The target is a phosphopantetheine binding protein from Actinomycetes.

Target sequence: MTEAEFKEALAEFTTKTADELLMSDDLSELGVDSIAVYEFVMKIEDVVGRQDIEVTDTVSNLQDLYDRVLEAAEQHA

Starting nanobody, numbered sequentially along the chain: QVQLVESGGRLVQTGGSLRLSCAASGDVDSLNVVGWFRQAPGKEREFVAAIDWKKDEPYYADSVAGRFTISRDNAKNTVALQMNSLKPEDTAIYYCAALRLPEEWSWRLYWGQGTQVTVSS

The predicted pose of the binder on its target:
């Protein structure tokens, strides 16, 4: 999954377009709710092509979240 | 861990009704959202409906609003999807999915095996 694909998936649930999202952006400022996360996680799993991705670490910005998603996707053998 | 078991998928006629059920077991108190996605042949999986487990609030995709009703049976830890005025476009495998969200961006999404709904002309 590329940064571009990640930002496209996240942008659907924010007021910003994918081009307006910066990897340094603070996650707490996006204003998403639990339903938005529900749909976002499904979309991430579709893009990665795997299910049962789990993110367990606390993250603060888009870069942190992206890195955790890539790590979780690689942990399945 | 959480296990999800769907039931109720079958063949129905256009204009008919069908009720799907999803039974959740395991660590169900930790769940934040439980709902349904669907996938038609050759299409991407799409959101159908979900209920915010903490607020007890339902949410619907525009394509099903007014026709489908999601509800929770607290006594049985089940979520039901009542589907009315069914159309051939509703033909899909329906998947129950549950989100555990212990922190805002820390998550686990659990999936059932799916139940086939077929709406004939």
């Amino acid at each position: 999954m590329t940064e571009a694909e990640f930002k496209e998936a996240l942008a659907e649930f924010t007021t910003k377009t994918a081009d307006e999202l910066l990897m340094s952006d603070d996650l707490s400022e996006l204003g998403v709710d639990s339903i938005a996360v529900y749909e976002f996680v499904m979309k991430i799993e579709d893009v990665v092509g795997r299910q049962d991705i789990e993110v367990t670490d606390t993250v603060s910005n888009l870069q942190d979240l992206y890195d955790r998603v890539l790590e979780a996707a690689e942990q399945h053998a | 861990q959480v296990q999800l078991v769907e039931s109720g998928g079958r063949l129905v006629q256009t204009g008919g009704s069908l009720r799907l059920s999803c039974a959740a077991s395991g660590d169900v108190d930790s769940l934040n959202v439980v709902g349904w996605f669907r996938q038609a042949p050759g299409k991407e999986r799409e959101f159908v409906a979900a209920i915010d487990w903490k607020k007890d609030e339902p949410y619907y995709a525009d394509s099903v609003a007014g026709r489908f009703t999601i509800s929770r049976d607290n006594a049985k830890n089940t979520v039901a999807l009542q589907m009315n005025s069914l159309k051939p476009e509703d033909t899909a495998i329906y998947y129950c999915a549950a989100l555990r969200l212990p922190e805002e961006w820390s998550w686990r999404l659990y999936w059932g095996q799916g139940t086939q709904v077929t709406v004939s002309s």

All structures and outcomes below are computational predictions, and none has been tested experimentally.

## Mutant 1: W107L

W107L, in CDR3, has a large negative predicted effect. The binder's Trp107 lies against target Phe40, Val41, Val55, Leu65 and Val69, and shares a backbone hydrogen bond with Val55. With leucine, the complex cannot be modelled reliably. A smaller aliphatic side chain may fill this hydrophobic pocket poorly.

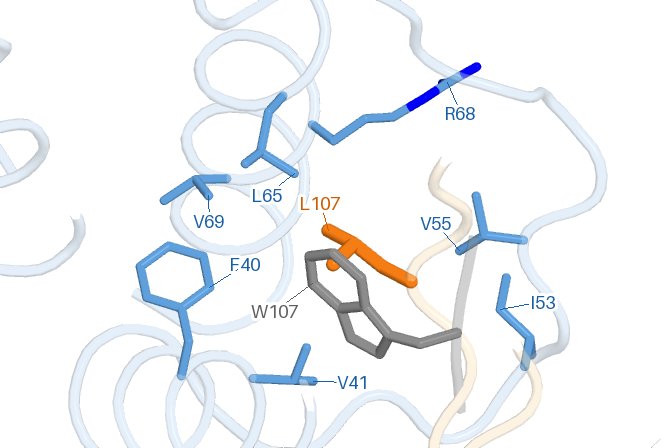
W107L near target Phe40, Val41, Val55, Leu65 and Val69, with the old side chain in gray, the new one in orange and target residues in blue. Here and below, any dashes link polar atoms that lie close in one sampled model; the discussion ignores those that don't recur across predictions.

## Mutant 2: G35F

The predicted effect of G35F, in CDR1, is strongly negative. The backbone of binder Gly35 hydrogen-bonds to target Tyr38, whereas the mutant yields no dependable binding geometry. A phenyl ring probably takes space that the tyrosine needs.

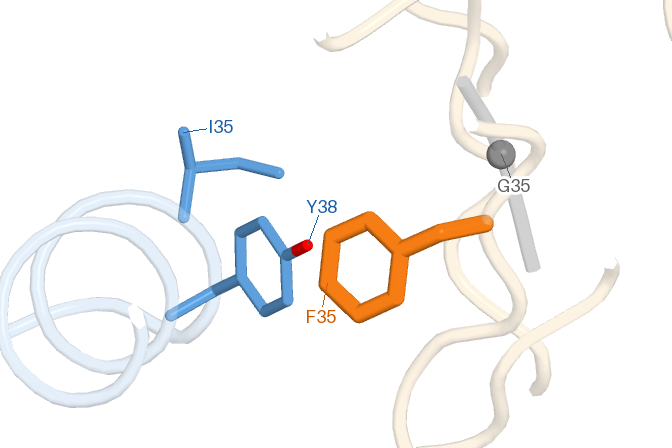
G35F with target Ile35 and Tyr38.

## Mutant 3: L99F

For L99F, in CDR3, the prediction is strongly negative. Binder Leu99 rests against target Val37 and Tyr38. The mutant's placement is uncertain, so its contacts are unknown, but phenylalanine may be too large or rigid for this spot.

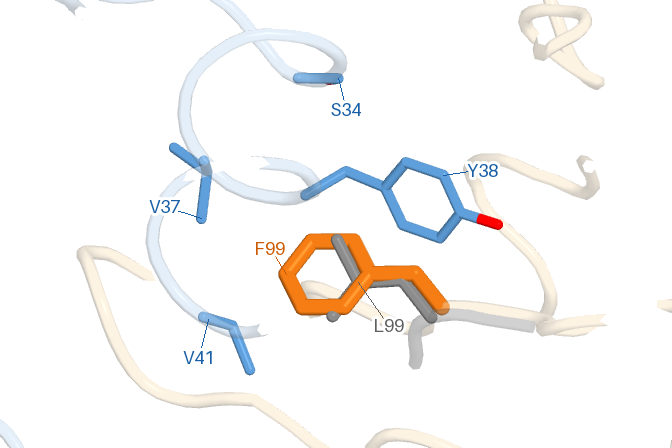
L99F with target Ser34, Val37, Tyr38 and Val41.

## Mutant 4: E103N

E103N, in CDR3, has an essentially neutral predicted effect and is not kept. Binder Glu103 hydrogen-bonds to target Thr58, which the shorter asparagine hardly reaches. Meanwhile, binder Ser106 gains contact with target Thr56 and moves its hydrogen bond from the backbone of Val55 to that of Asp57. Either this compensates or the Thr58 bond contributes little.

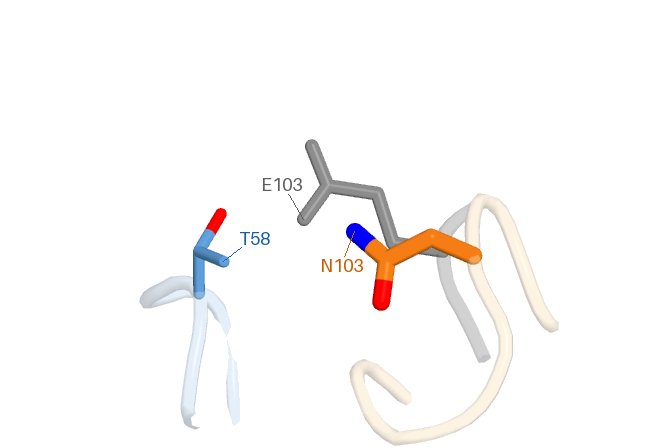
E103N with target Thr58.

## Mutant 5: A50Y

A large negative effect is predicted for A50Y, in CDR2. Binder Ala50 touches target Tyr38, and with tyrosine in its place no reliable complex emerges. As at binder position 35, added bulk likely crowds the target's ring.

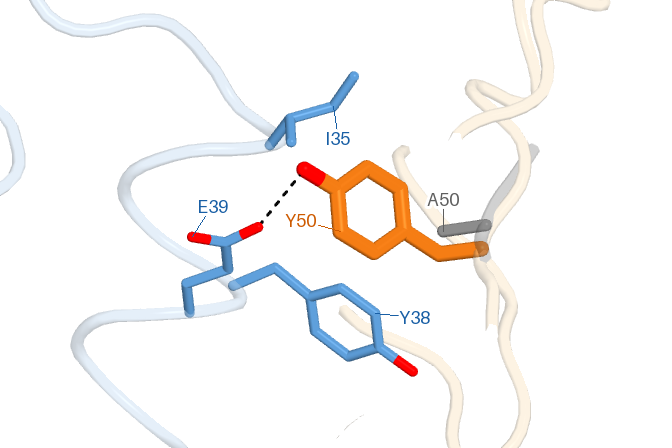
A50Y with target Ile35, Tyr38 and Glu39.

## Mutant 6: V33I

V33I, in CDR1, makes little predicted difference, and the working design keeps valine. Both side chains contact target Ser34, Ile35 and Tyr38. The extra carbon appears to fit without reaching any new partner.

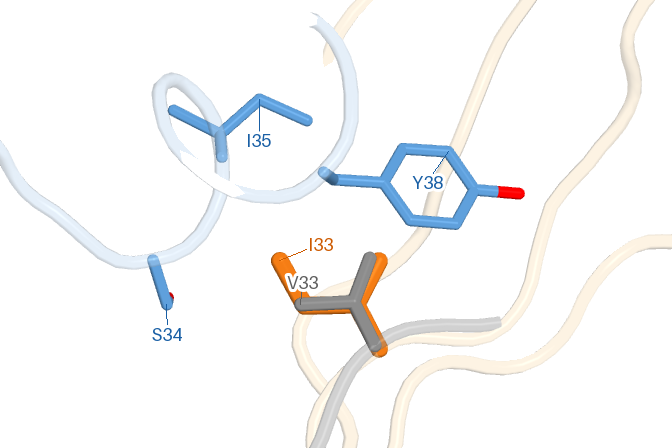
V33I with target Ser34, Ile35 and Tyr38.

## Mutant 7: L109Q

The predicted effect of L109Q, in CDR3, is negative. Binder Leu109 covers a hydrophobic patch formed by target Tyr38, Val41 and Met42. Glutamine instead touches target Arg50 and forms hydrogen bonds with Gln51 and Asp52.

Elsewhere, binder Arg45 gains a salt bridge to target Glu45, and binder Leu99 and Trp105 pick up nonpolar contacts. However, binder Trp107 loses its backbone bond to Val55, Arg108 leaves Glu54, and Trp111 loses its bond to Glu45. The gains apparently do not repay these losses and the uncovered patch.

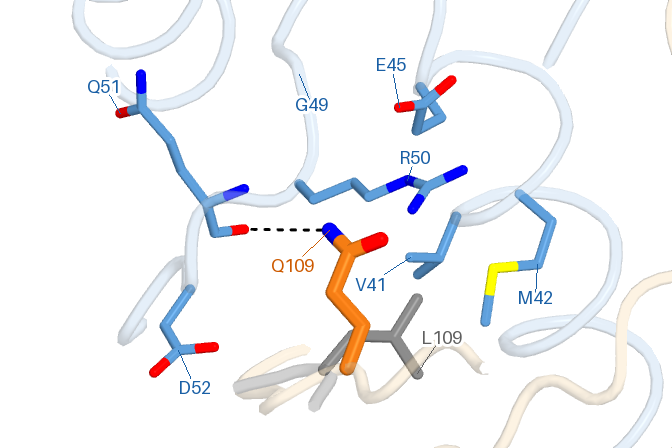
L109Q with target Val41, Met42, Glu45, Arg50, Gln51 and Asp52.

## Mutant 8: E104M

E104M, in CDR3, has a positive predicted effect and enters the working design. Binder Glu104 only grazes target Val32, while methionine lies against Val32, Asp33 and Val37. Binder Trp105 also reaches Val37, and binder Trp107 gains a hydrogen bond to the backbone of target Ile53. A flexible nonpolar chain plausibly suits the valines better and removes a negative charge near Asp33.

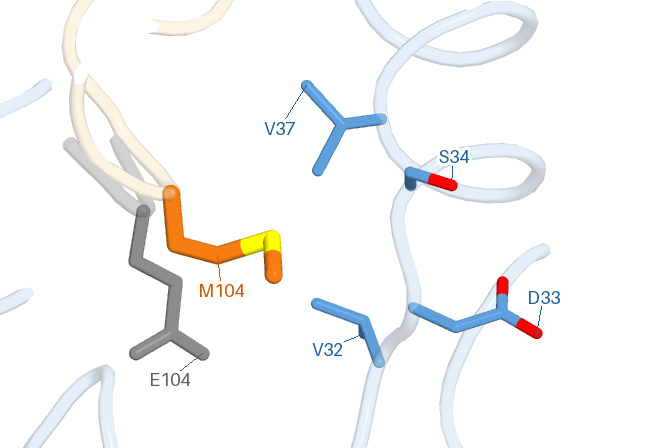
E104M with target Val32, Asp33, Ser34 and Val37.

## Mutant 9: S106V

For S106V, in CDR3, the predicted effect is positive, and valine is carried forward with Met104. In the design carrying Met104, binder Ser106 makes only marginal contact with target Val55, Thr56 and Asp57. Valine settles against Thr56, and binder Glu103 adds packing with Thr58.

Binder Leu101 loses contact with target Val37, and binder Trp107 loses both Phe40 and its Ile53 hydrogen bond. The benefit may come from a closer fit to the target loop, or from the branched valine restraining CDR3.

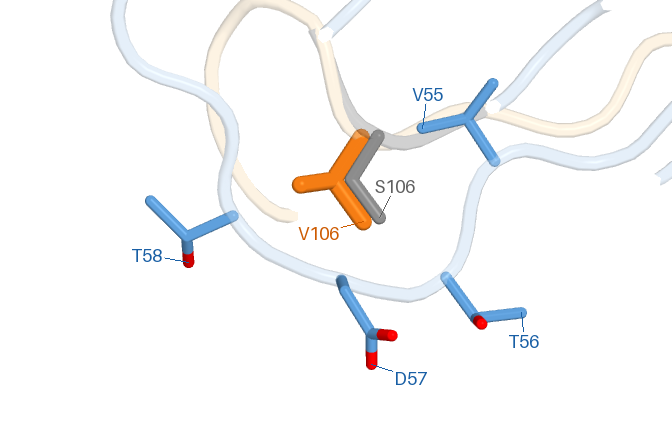
S106V with target Val55, Thr56, Asp57 and Thr58.

## Mutant 10: R108H

R108H, in CDR3, produces a large negative predicted effect. Both arginine and histidine contact target Glu54. Binder Leu101 and Val106 gain contacts with target Val37 and Val55, respectively, but binder Asp52 loses its hydrogen bond to Ser34 and binder Glu103 disengages from Thr58. Mostly uncharged histidine may complement the acidic loop less well, although the local contacts do not explain so large a change.

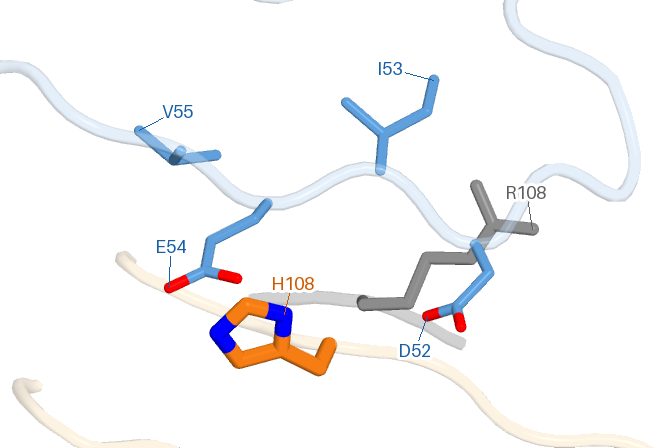
R108H with target Asp52, Ile53, Glu54 and Val55.

## Mutant 11: W107F

The predicted effect of W107F, in CDR3, is strongly positive, and the substitution joins the working design. At this stage, binder Trp107 contacts target Val41, Ile53, Val55 and Val69. Phenylalanine keeps Val41, Val55 and the backbone hydrogen bond, and exchanges Ile53 and Val69 for Leu65.

Together with W107L, this suggests that the pocket favors a flat aromatic ring and seats the smaller one more easily. Leucine, however, was tried before positions 104 and 106 changed.

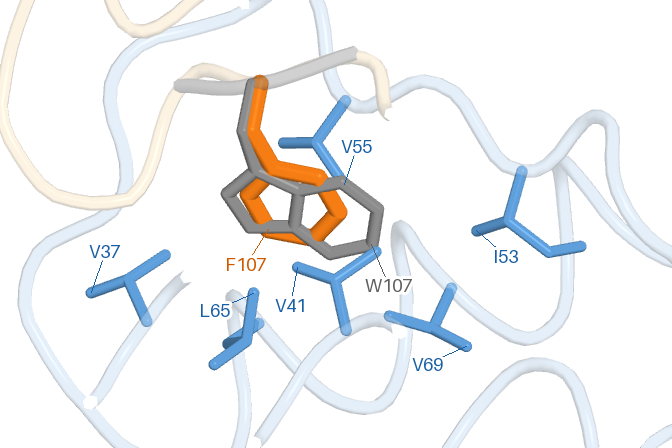
W107F with target Val41, Ile53, Val55, Leu65 and Val69.

## Mutant 12: G35M

With G35M, in CDR1, the prediction is strongly negative. Methionine presses against target Tyr38, replacing the backbone hydrogen bond made by glycine. In the binder framework, Phe37 loses contact with target Glu39, Phe47 with Tyr38, and Arg45 with Met42, although Arg45 gains a salt bridge to Asp46. Even a flexible side chain seems to wedge the surfaces apart, consistent with G35F.

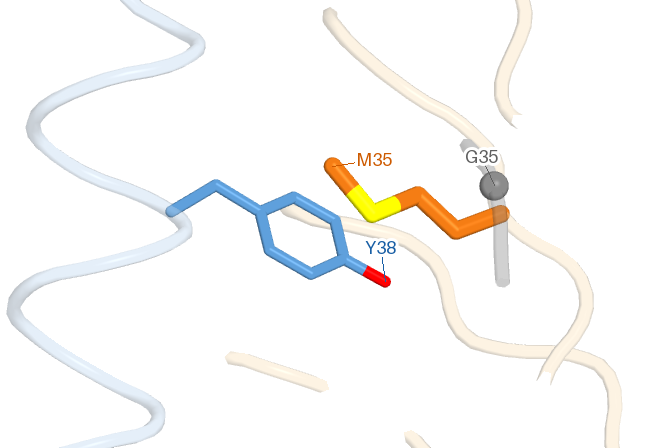
G35M with target Tyr38.

## Mutant 13: Y59F

Y59F, in CDR2, is predicted to be roughly neutral and is not adopted. Phenylalanine contacts target Ile35 just as tyrosine does, so the hydroxyl appears dispensable.

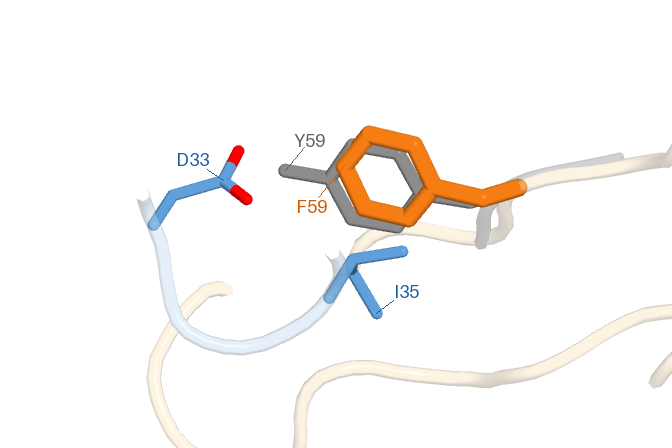
Y59F with target Asp33 and Ile35.

## Mutant 14: L109P

L109P, in CDR3, has a strongly negative predicted effect. Leucine contacts target Tyr38, Val41 and Met42, but the proline mutant cannot be placed with confidence. Proline probably covers this patch poorly, as glutamine does, and may also distort the binder loop.

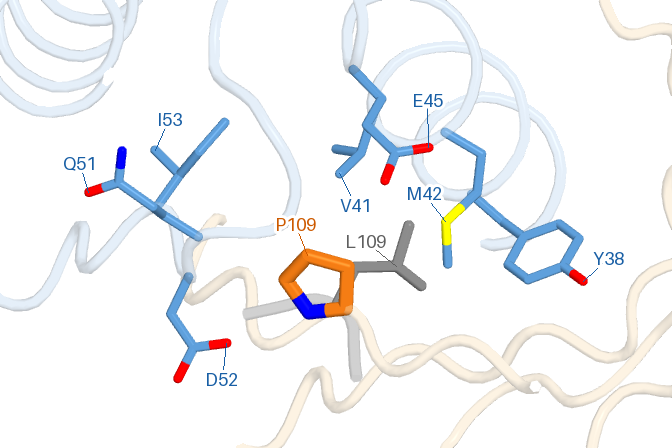
L109P with target Tyr38, Val41, Met42 and Glu45.

## Mutant 15: Y59L

No appreciable effect is predicted for Y59L, in CDR2, and tyrosine stays. Leucine preserves the contact with target Ile35, suggesting that an aromatic ring is unnecessary here.

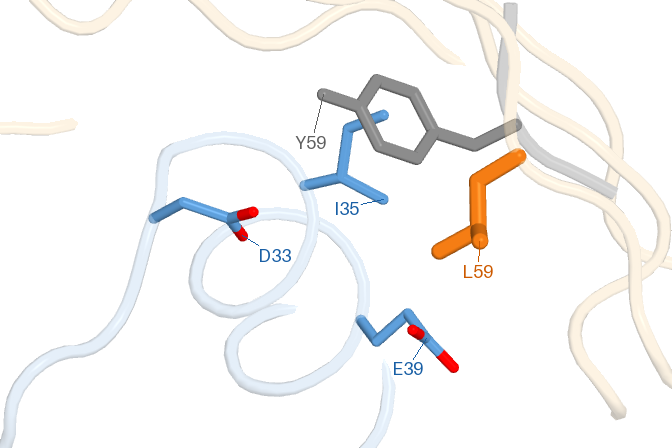
Y59L with target Asp33, Ile35 and Glu39.

## Mutant 16: Y59A

The predicted effect of Y59A, in CDR2, is negligible, leaving the working design unchanged. Alanine, like tyrosine, touches target Ile35. Side-chain size thus seems to matter little at this position.

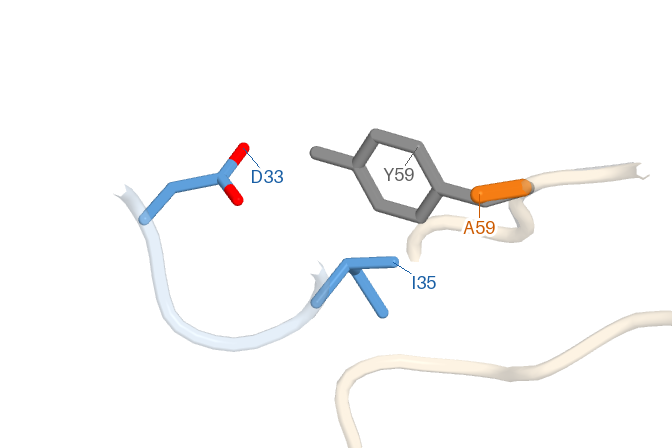
Y59A with target Asp33 and Ile35.

## Final design and interface preferences

The best design combines E104M, S106V and W107F. It has a confidently modelled interface and a large predicted advantage over the starting nanobody.

Final sequence: QVQLVESGGRLVQTGGSLRLSCAASGDVDSLNVVGWFRQAPGKEREFVAAIDWKKDEPYYADSVAGRFTISRDNAKNTVALQMNSLKPEDTAIYYCAALRLPEMWVFRLYWGQGTQVTVSS

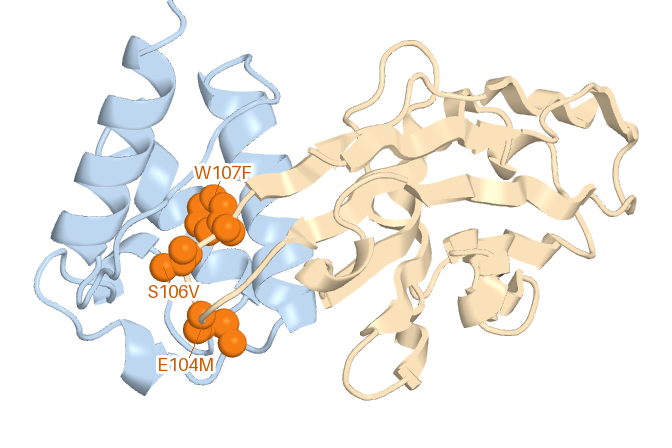
The final complex, with the target in pale blue, the binder in pale orange and side chains that differ from the start as orange spheres.

The predictions favor a close-fitting cradle for target Tyr38. Binder Gly35 and Ala50 leave room for the ring, Gly35 and Ala97 offer backbone hydrogen bonds, and Val33, Phe37, Phe47, Leu99 and Leu109 surround it. Leucine is preferred over the alternatives tried at 99 and 109, the latter also covering target Val41 and Met42.

They also favor a largely hydrophobic CDR3 tip. Binder Phe107 meets target Val41, Val55 and Leu65 while keeping its backbone bond to Val55. Binder Trp105, never varied, contacts a broad nonpolar surface including target Leu10, Leu27 and Phe40. Methionine suits position 104, beside target Asp33, and valine suits 106, beside Thr56. Arginine is favored at 108, where it forms a salt bridge with target Glu54 in the final model.

Binder positions 33, 59 and 103 tolerate the substitutions tried without benefiting. The predictions argue against added bulk at 35, 50 or 99, leucine at 107, histidine at 108, and glutamine or proline at 109.